Designing a nanobody against an archaeal OB domain protein

The target is an OB domain-containing protein from a Theionarchaea archaeon.

Target sequence: MRWEDNIPVINWRDAHKYYNQYVIVEGTIVDTFNSGNVCFLNFHTDYQYFTAVIFACDFPGFLMSPEVFYCGKKVYIIGIIKEYNGSPEIIVKTPQQIRVIRKGGWLYRLQ

Starting nanobody, numbered sequentially rather than by an antibody scheme: QVQLVESGGGLVRPGGSLRLSCAASGSISRFVFMGWYRQAPGKQRELVARIALDGRTSYADSVKGRFTISRDNAKNAVYLQMNSLKPEDTAVYYCNAVEANGGYYDYWGQGTQVTVSS

Computed backbone of the complex, before any changes:
Amino acid sequence: MRWEDNIPVINWRDAHKYYNQYVIVEGTIVDTFNSGNVCFLNFHTDYQYFTAVIFACDFPGFLMSPEVFYCGKKVYIIGIIKEYNGSPEIIVKTPQQIRVIRKGGWLYRLQ
Amino acid sequence: QVQLVESGGGLVRPGGSLRLSCAASGSISRFVFMGWYRQAPGKQRELVARIALDGRTSYADSVKGRFTISRDNAKNAVYLQMNSLKPEDTAVYYCNAVEANGGYYDYWGQGTQVTVSS
């Protein structure tokens, strides 16, 4: 899957500066939580910081439980940054919105 | 329909303490977040403290070390212990609960007034 070349790439710490913008967010998912109805992929242990959010209706599109698969991974996440109760987030609908950055020749380049 | 009822607000001197309670009309285990927001006259409503279903808490920087949020699932209640109160803590405090089911659904209480004055 290809992402457009002109999409801004930002660090997760800066997500609060990009509300309602279509961006690529870079960071490491440090922990995760799945309530059964929603899955959070967190870039900080405090939920006030940027989070990628998967609602349960979209879980079937993921081959593995996303809270297990993505925990600890360095990623790019593409989408529109929304503000929810003062906190920035991207609602992830499909696994194609997340690219895992792997060590040793498996790094994906944005075009 | 979920109802949230705040109590415990009032007038207190600087340095004093208050404990706010928020009673829910149903099980709070359905909410991915519960928390407290406050709004002072002429200001935007701001997050004060939030507790997630997994027990994780978040606090505004202005209240860290002074306020503590807690949850009692058996009583369907959330509490805010407010210590070392300052005049800048004066606001209407609102209980909030968030259900995640295909999207976010917020529920709000009517608010309880906290006034800190010398």

All structures and binding effects described here are computed, not measured.

The first step changes R50->D in the binder's CDR2. Set against the starting design, our first reference, its predicted affinity comes out far behind. R50 only grazes target Y47, Q48, N85 and S87, yet the variant has no reliable binding pose. A short, negative side chain may be unwelcome here, though such light contacts do not explain the size of the loss.

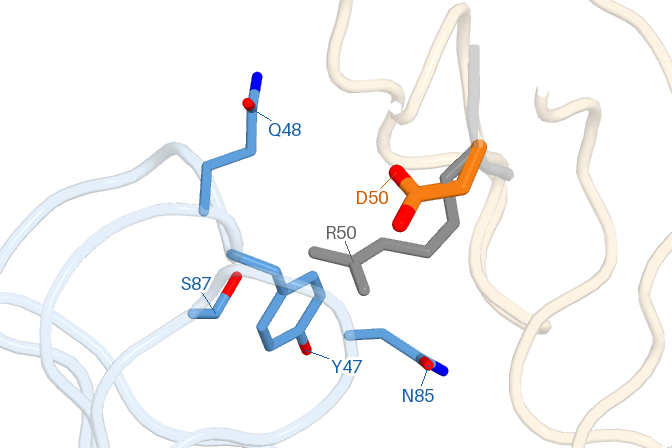
R50->D laid onto the earlier pose near target Y47, Q48, N85 and S87, with the old side chain gray, the new orange and target residues blue. Only one of the repeated predictions is pictured each time, with dashes for its possible hydrogen bonds; the text counts only contacts that most of the models share.

Next come D54->L in CDR2 and N96->D in CDR3. The modelled interaction is greatly weakened, with no dependable pose. D54 lies against target F33 and Y47 and hydrogen-bonds to Y47, which leucine's side chain cannot do. N96 only brushes target N85. This step cannot separate the two effects.

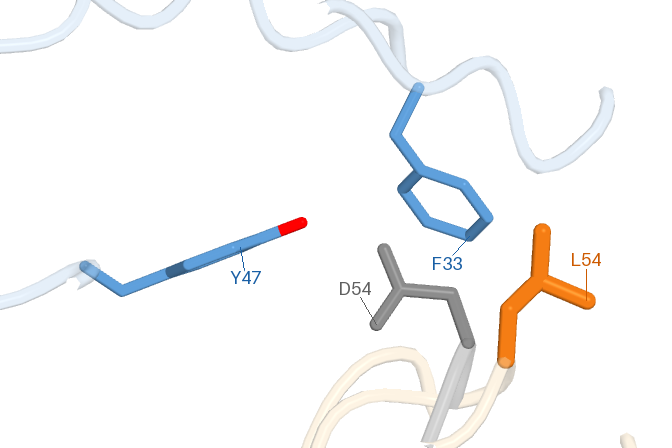
D54->L with target F33 and Y47.

For V98->T in CDR3, the computed verdict is stabilizing for binding. Valine rests against target Y84. Threonine, similar in shape, keeps that contact and adds a hydrogen bond to Y84, a likely source of the gain. Binder R56 also picks up a hydrogen bond to target Y47. This variant becomes the reference.

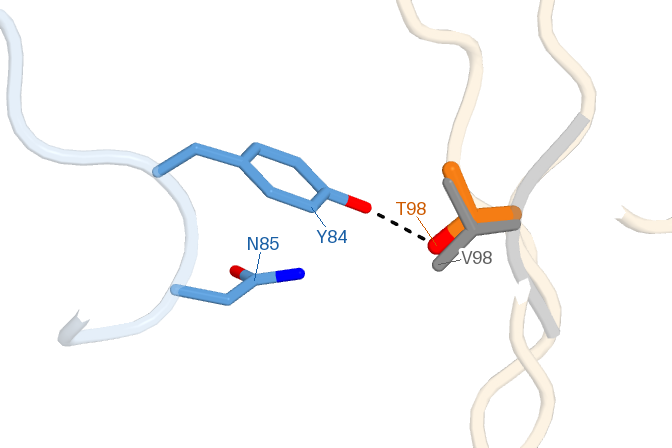
V98->T with target Y84 and N85.

The R56->K variant, in CDR2, comes out ahead in predicted affinity. Arginine forms a salt bridge with target D31, hydrogen-bonds to Y47 and the T45 backbone, and leans on Y47. Lysine gives up the hydrogen bonds but keeps the salt bridge and fits against D31, T45 and Y47. Charge and fit seem to matter more than those bonds. K56 is carried forward.

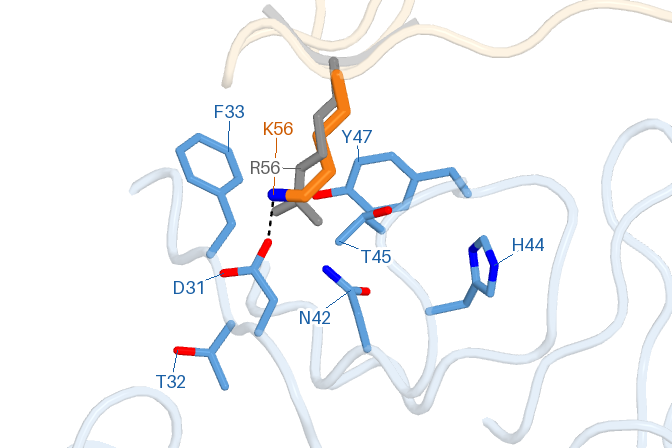
R56->K with target residues including D31, T45 and Y47.

With N101->S in CDR3, the modelled interaction is essentially preserved. Asparagine hardly reaches target N37, and serine makes no lasting contact, so there appears to be little to lose. The reference keeps N101.

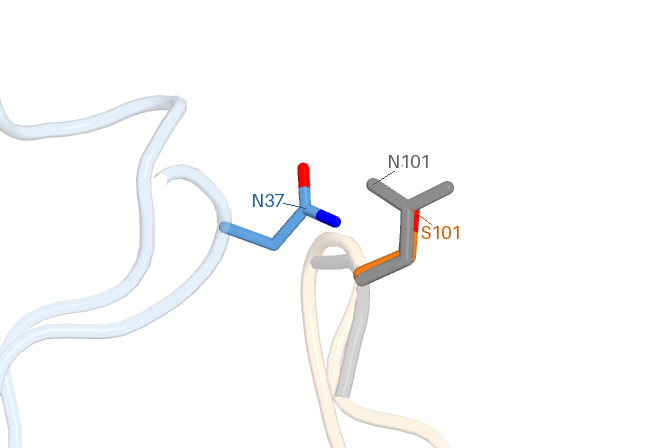
N101->S with target N37.

Changing binder F33->D in CDR1 together with N96->A in CDR3 is predicted to be strongly destabilizing, and no convincing pose emerges. The binder's F33 sits against target F40, Y47 and Y84, an aromatic patch that would poorly compensate a charge for losing its water. That makes it a likelier cause than N96, at the fringe of target N85, but neither is isolated.

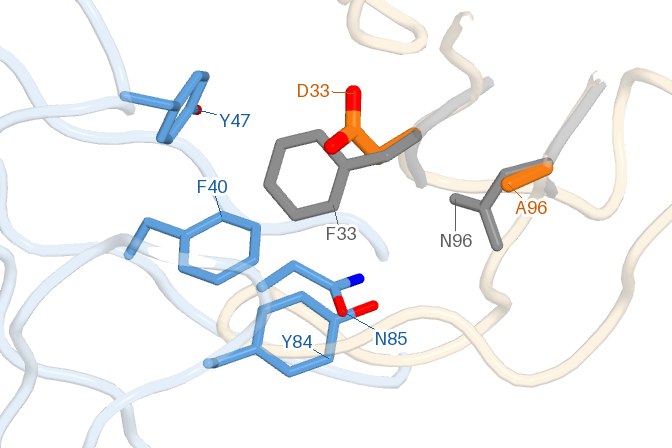
F33->D and N96->A laid onto the earlier pose, with target F40, Y47, Y84 and N85.

A variant with V32->I in CDR1 and Y105->E in CDR3 beats the reference in predicted affinity. V32 only skims target S35, V38 and F40, whereas isoleucine, one carbon larger, settles against V38 and F40. Position 105 has no persistent target contact before or after. Better hydrophobic filling is plausible, although the gain belongs to the pair. Both changes enter the reference.

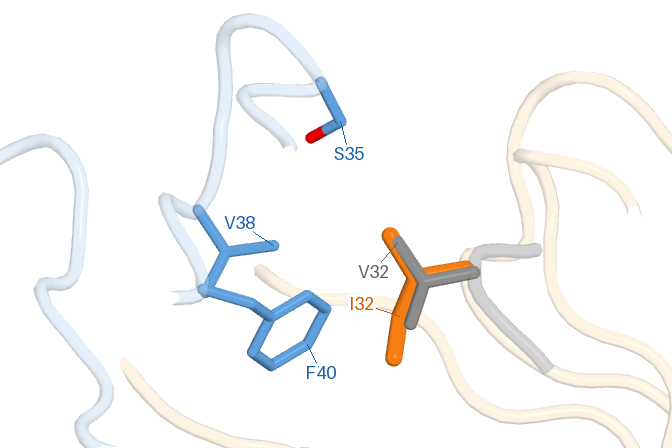
V32->I with target S35, V38 and F40.

In the L53->Y variant, in CDR2, the computed interaction is weakened. Leucine and tyrosine both lie against target F33, so the contacts do not explain the loss. An aromatic neighbour evidently does not guarantee a gain from adding a ring. L53 stays.

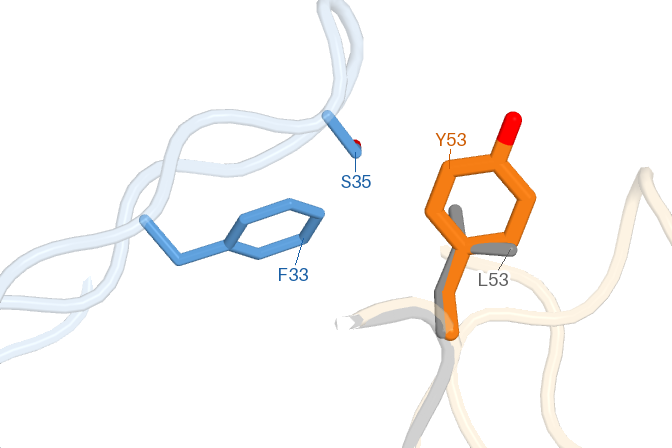
L53->Y with target F33 and S35.

For R50->Y in CDR2 with G102->N in CDR3, the prediction is severe destabilization, without a reliable pose. In the current reference, R50 hydrogen-bonds to target S87, while G102 is only marginally in contact with target F55. Losing arginine's bond could matter, as could losing glycine's backbone freedom.

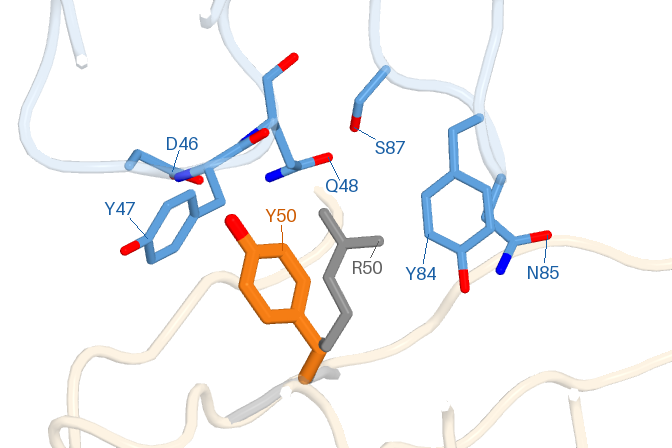
R50->Y laid onto the earlier pose, with target residues including Y47, Q48 and S87.

Pairing I32->S in CDR1 with Y104->M in CDR3 leaves predicted affinity far behind, and the pose becomes uncertain. I32 covers target V38 and F40, while Y104 lies against target F55, Y84 and E89 and hydrogen-bonds to E89. Serine offers little hydrophobic surface, and methionine has neither ring nor hydroxyl. Either loss could be responsible.

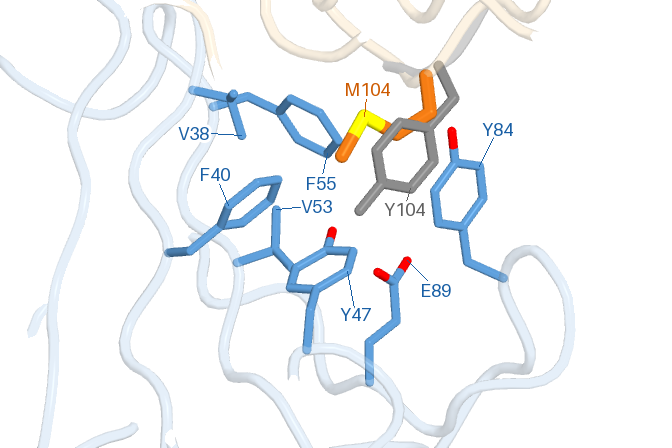
Y104->M with target residues including F55, Y84 and E89.

With D54->N in CDR2, the modelled interaction is weakened. Aspartate sits near the like-charged target D31, so removing its charge might seem helpful. Asparagine keeps the hydrogen bond to target Y47 and the contact with target F33, but no longer fits closely against Y47. That fit may outweigh any repulsion, and D54 is retained.

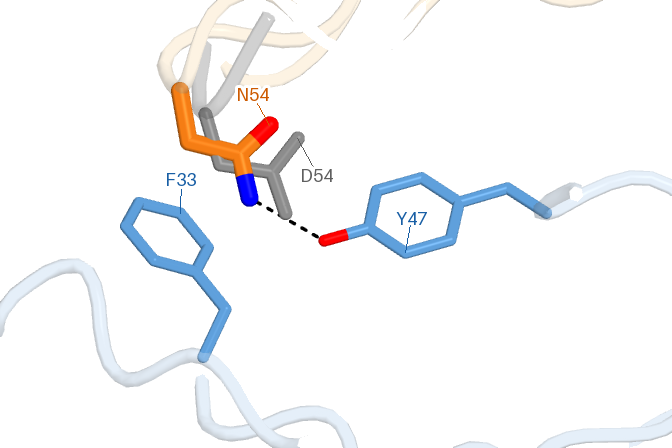
D54->N with target F33 and Y47.

The combination of S58->N in CDR2 and E99->S in CDR3 is computed to be destabilizing. Asparagine preserves serine's hydrogen bond to target D46 but loses its contact with Q48. Position 99 has no stable target contact either way. Elsewhere, binder Y37 loses its packing against target N85, binder L47 its contact with Q48, and binder R50 its bond to S87. This suggests a wider shift, attributable to neither change alone.

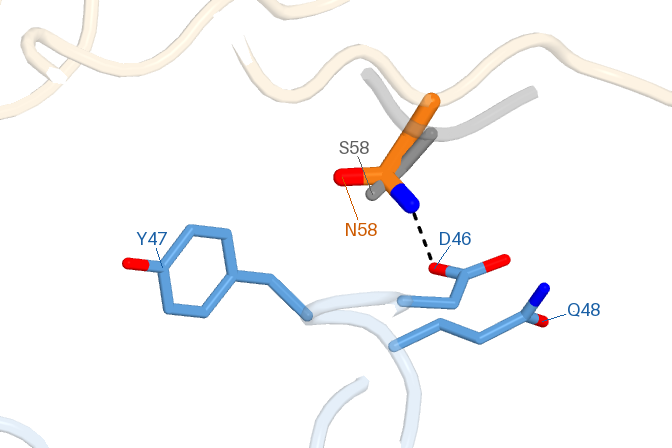
S58->N with target D46, Y47 and Q48.

The predicted affinity of the D54->Y variant falls far short of the reference, with no trustworthy pose. Aspartate fits against target F33 and Y47 while hydrogen-bonding to Y47. Tyrosine can also form hydrogen bonds, but its ring is probably too bulky to reproduce that arrangement.

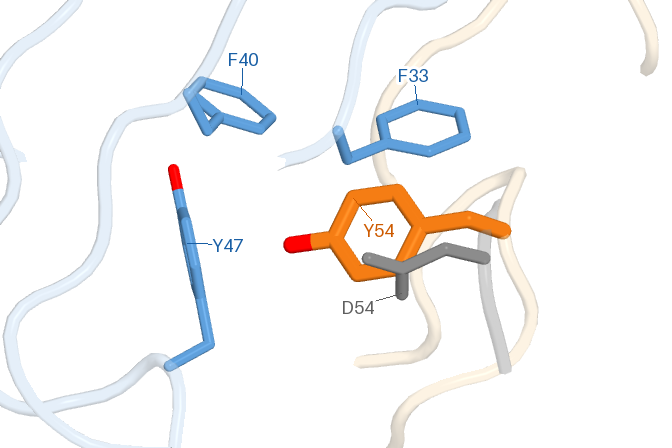
D54->Y with target F33, F40 and Y47.

Restoring two starting residues, through I32->V and K56->R, greatly weakens the computed interaction. Valine retreats to glancing contact with target S35, V38 and F40. Arginine keeps the D31 salt bridge and regains its hydrogen bonds to target Y47 and the T45 backbone, and binder D54 is no longer close to D31. These apparent advantages do not rescue the pair, in line with the earlier steps at both positions.

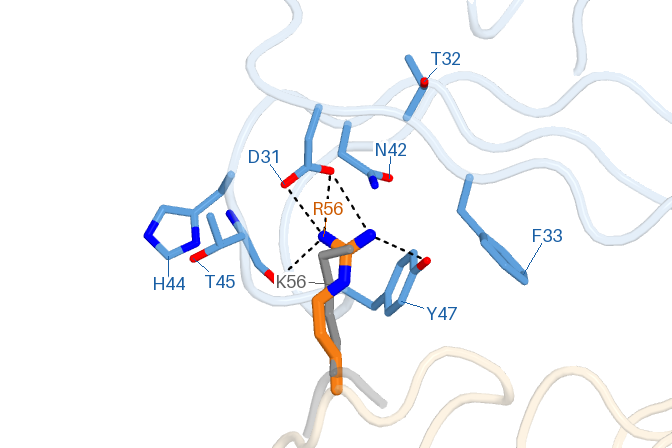
K56->R with target residues including D31, T45 and Y47.

For R50->Y alone, the predicted verdict is strongly destabilizing, with no credible pose. This change therefore suffices without G102->N. Since aspartate also fares badly here, the site probably needs arginine's reach or positive charge, along with the bond it makes to target S87 in the reference.

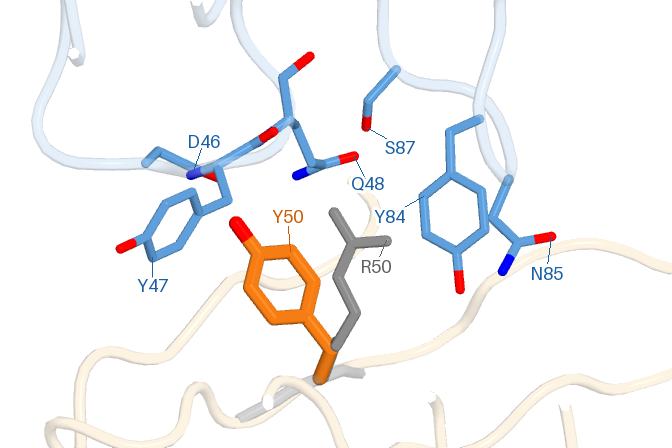
R50->Y laid onto the earlier pose, with target residues including Q48, N85 and S87.

With A100->V and G102->S, both in CDR3, predicted affinity comes out about even. Valine meets target N37, V38 and F55 just as alanine does, and serine, like glycine, only grazes F55. The loop seems to accept this modest extra bulk without profiting from it. The reference is unchanged.

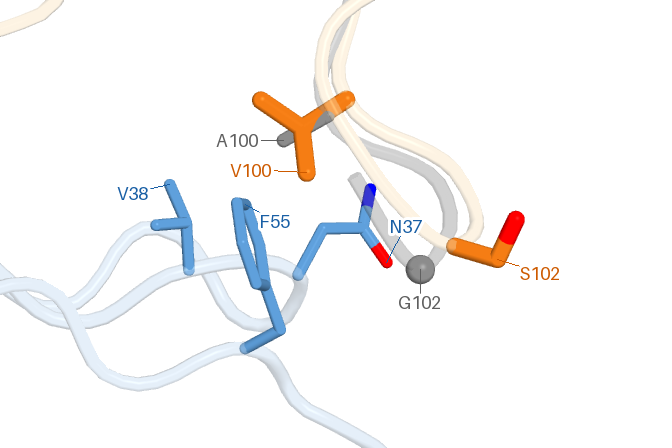
A100->V and G102->S with target N37, V38 and F55.

In the D54->L variant, the modelled interaction is sharply weakened and no reliable pose is found, this time without N96->D. Leucine cannot replace aspartate's hydrogen bond to target Y47. Taken with asparagine and tyrosine, this suggests that the position needs a compact polar group, despite the rings of target F33 and Y47 beside it.

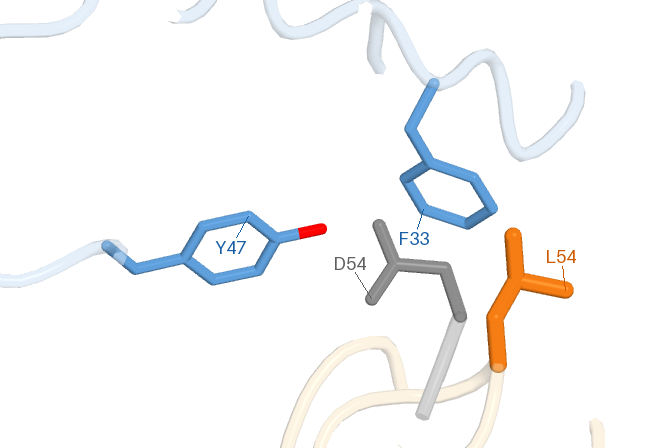
D54->L with target F33 and Y47.

The best design overall carries V32->I, R56->K, V98->T and Y105->E. It is predicted to bind far better than the start, with a confidently modelled interface.

Final sequence: QVQLVESGGGLVRPGGSLRLSCAASGSISRFIFMGWYRQAPGKQRELVARIALDGKTSYADSVKGRFTISRDNAKNAVYLQMNSLKPEDTAVYYCNATEANGGYEDYWGQGTQVTVSS

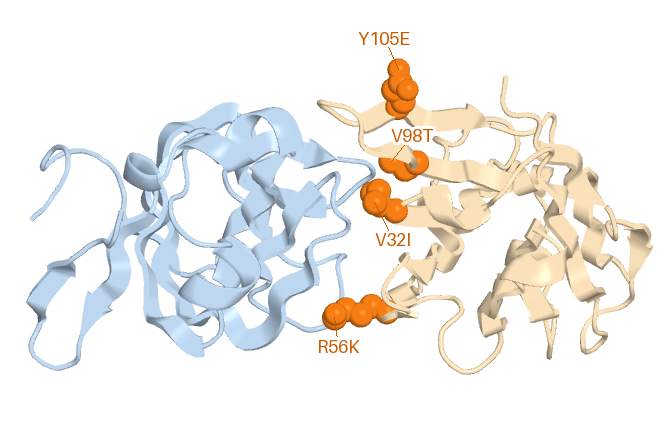
The final complex, with the target pale blue, the binder pale orange and side chains that differ from the start as orange spheres.

The predictions favor a binder that covers the target's hydrophobic side chains and places hydrogen bonds precisely among them. In CDR1, that means I32 against target V38 and F40, and an aromatic F33 against target F40, Y47 and Y84, though both were tested only in paired changes. In CDR3, they favor threonine at 98 for target Y84, and the best design keeps Y104 against target F55 and E89. Binder D106 also bonds to Y84, and framework Y37 to target N85, but neither was varied.

In CDR2, the predictions favor R50 reaching target S87, L53 against target F33, D54 bonding to target Y47, and lysine at 56 pairing with target D31, with S58 retained beside target D46 and Q48. Positions 100 to 102 tolerate small substitutions without predicted gain. The changes to avoid are aspartate or tyrosine at 50, tyrosine at 53, and bulky, nonpolar or even simply uncharged replacements at 54. Paired changes also argue for caution about putting a charge at binder 33, shrinking 32 or removing the ring at 104.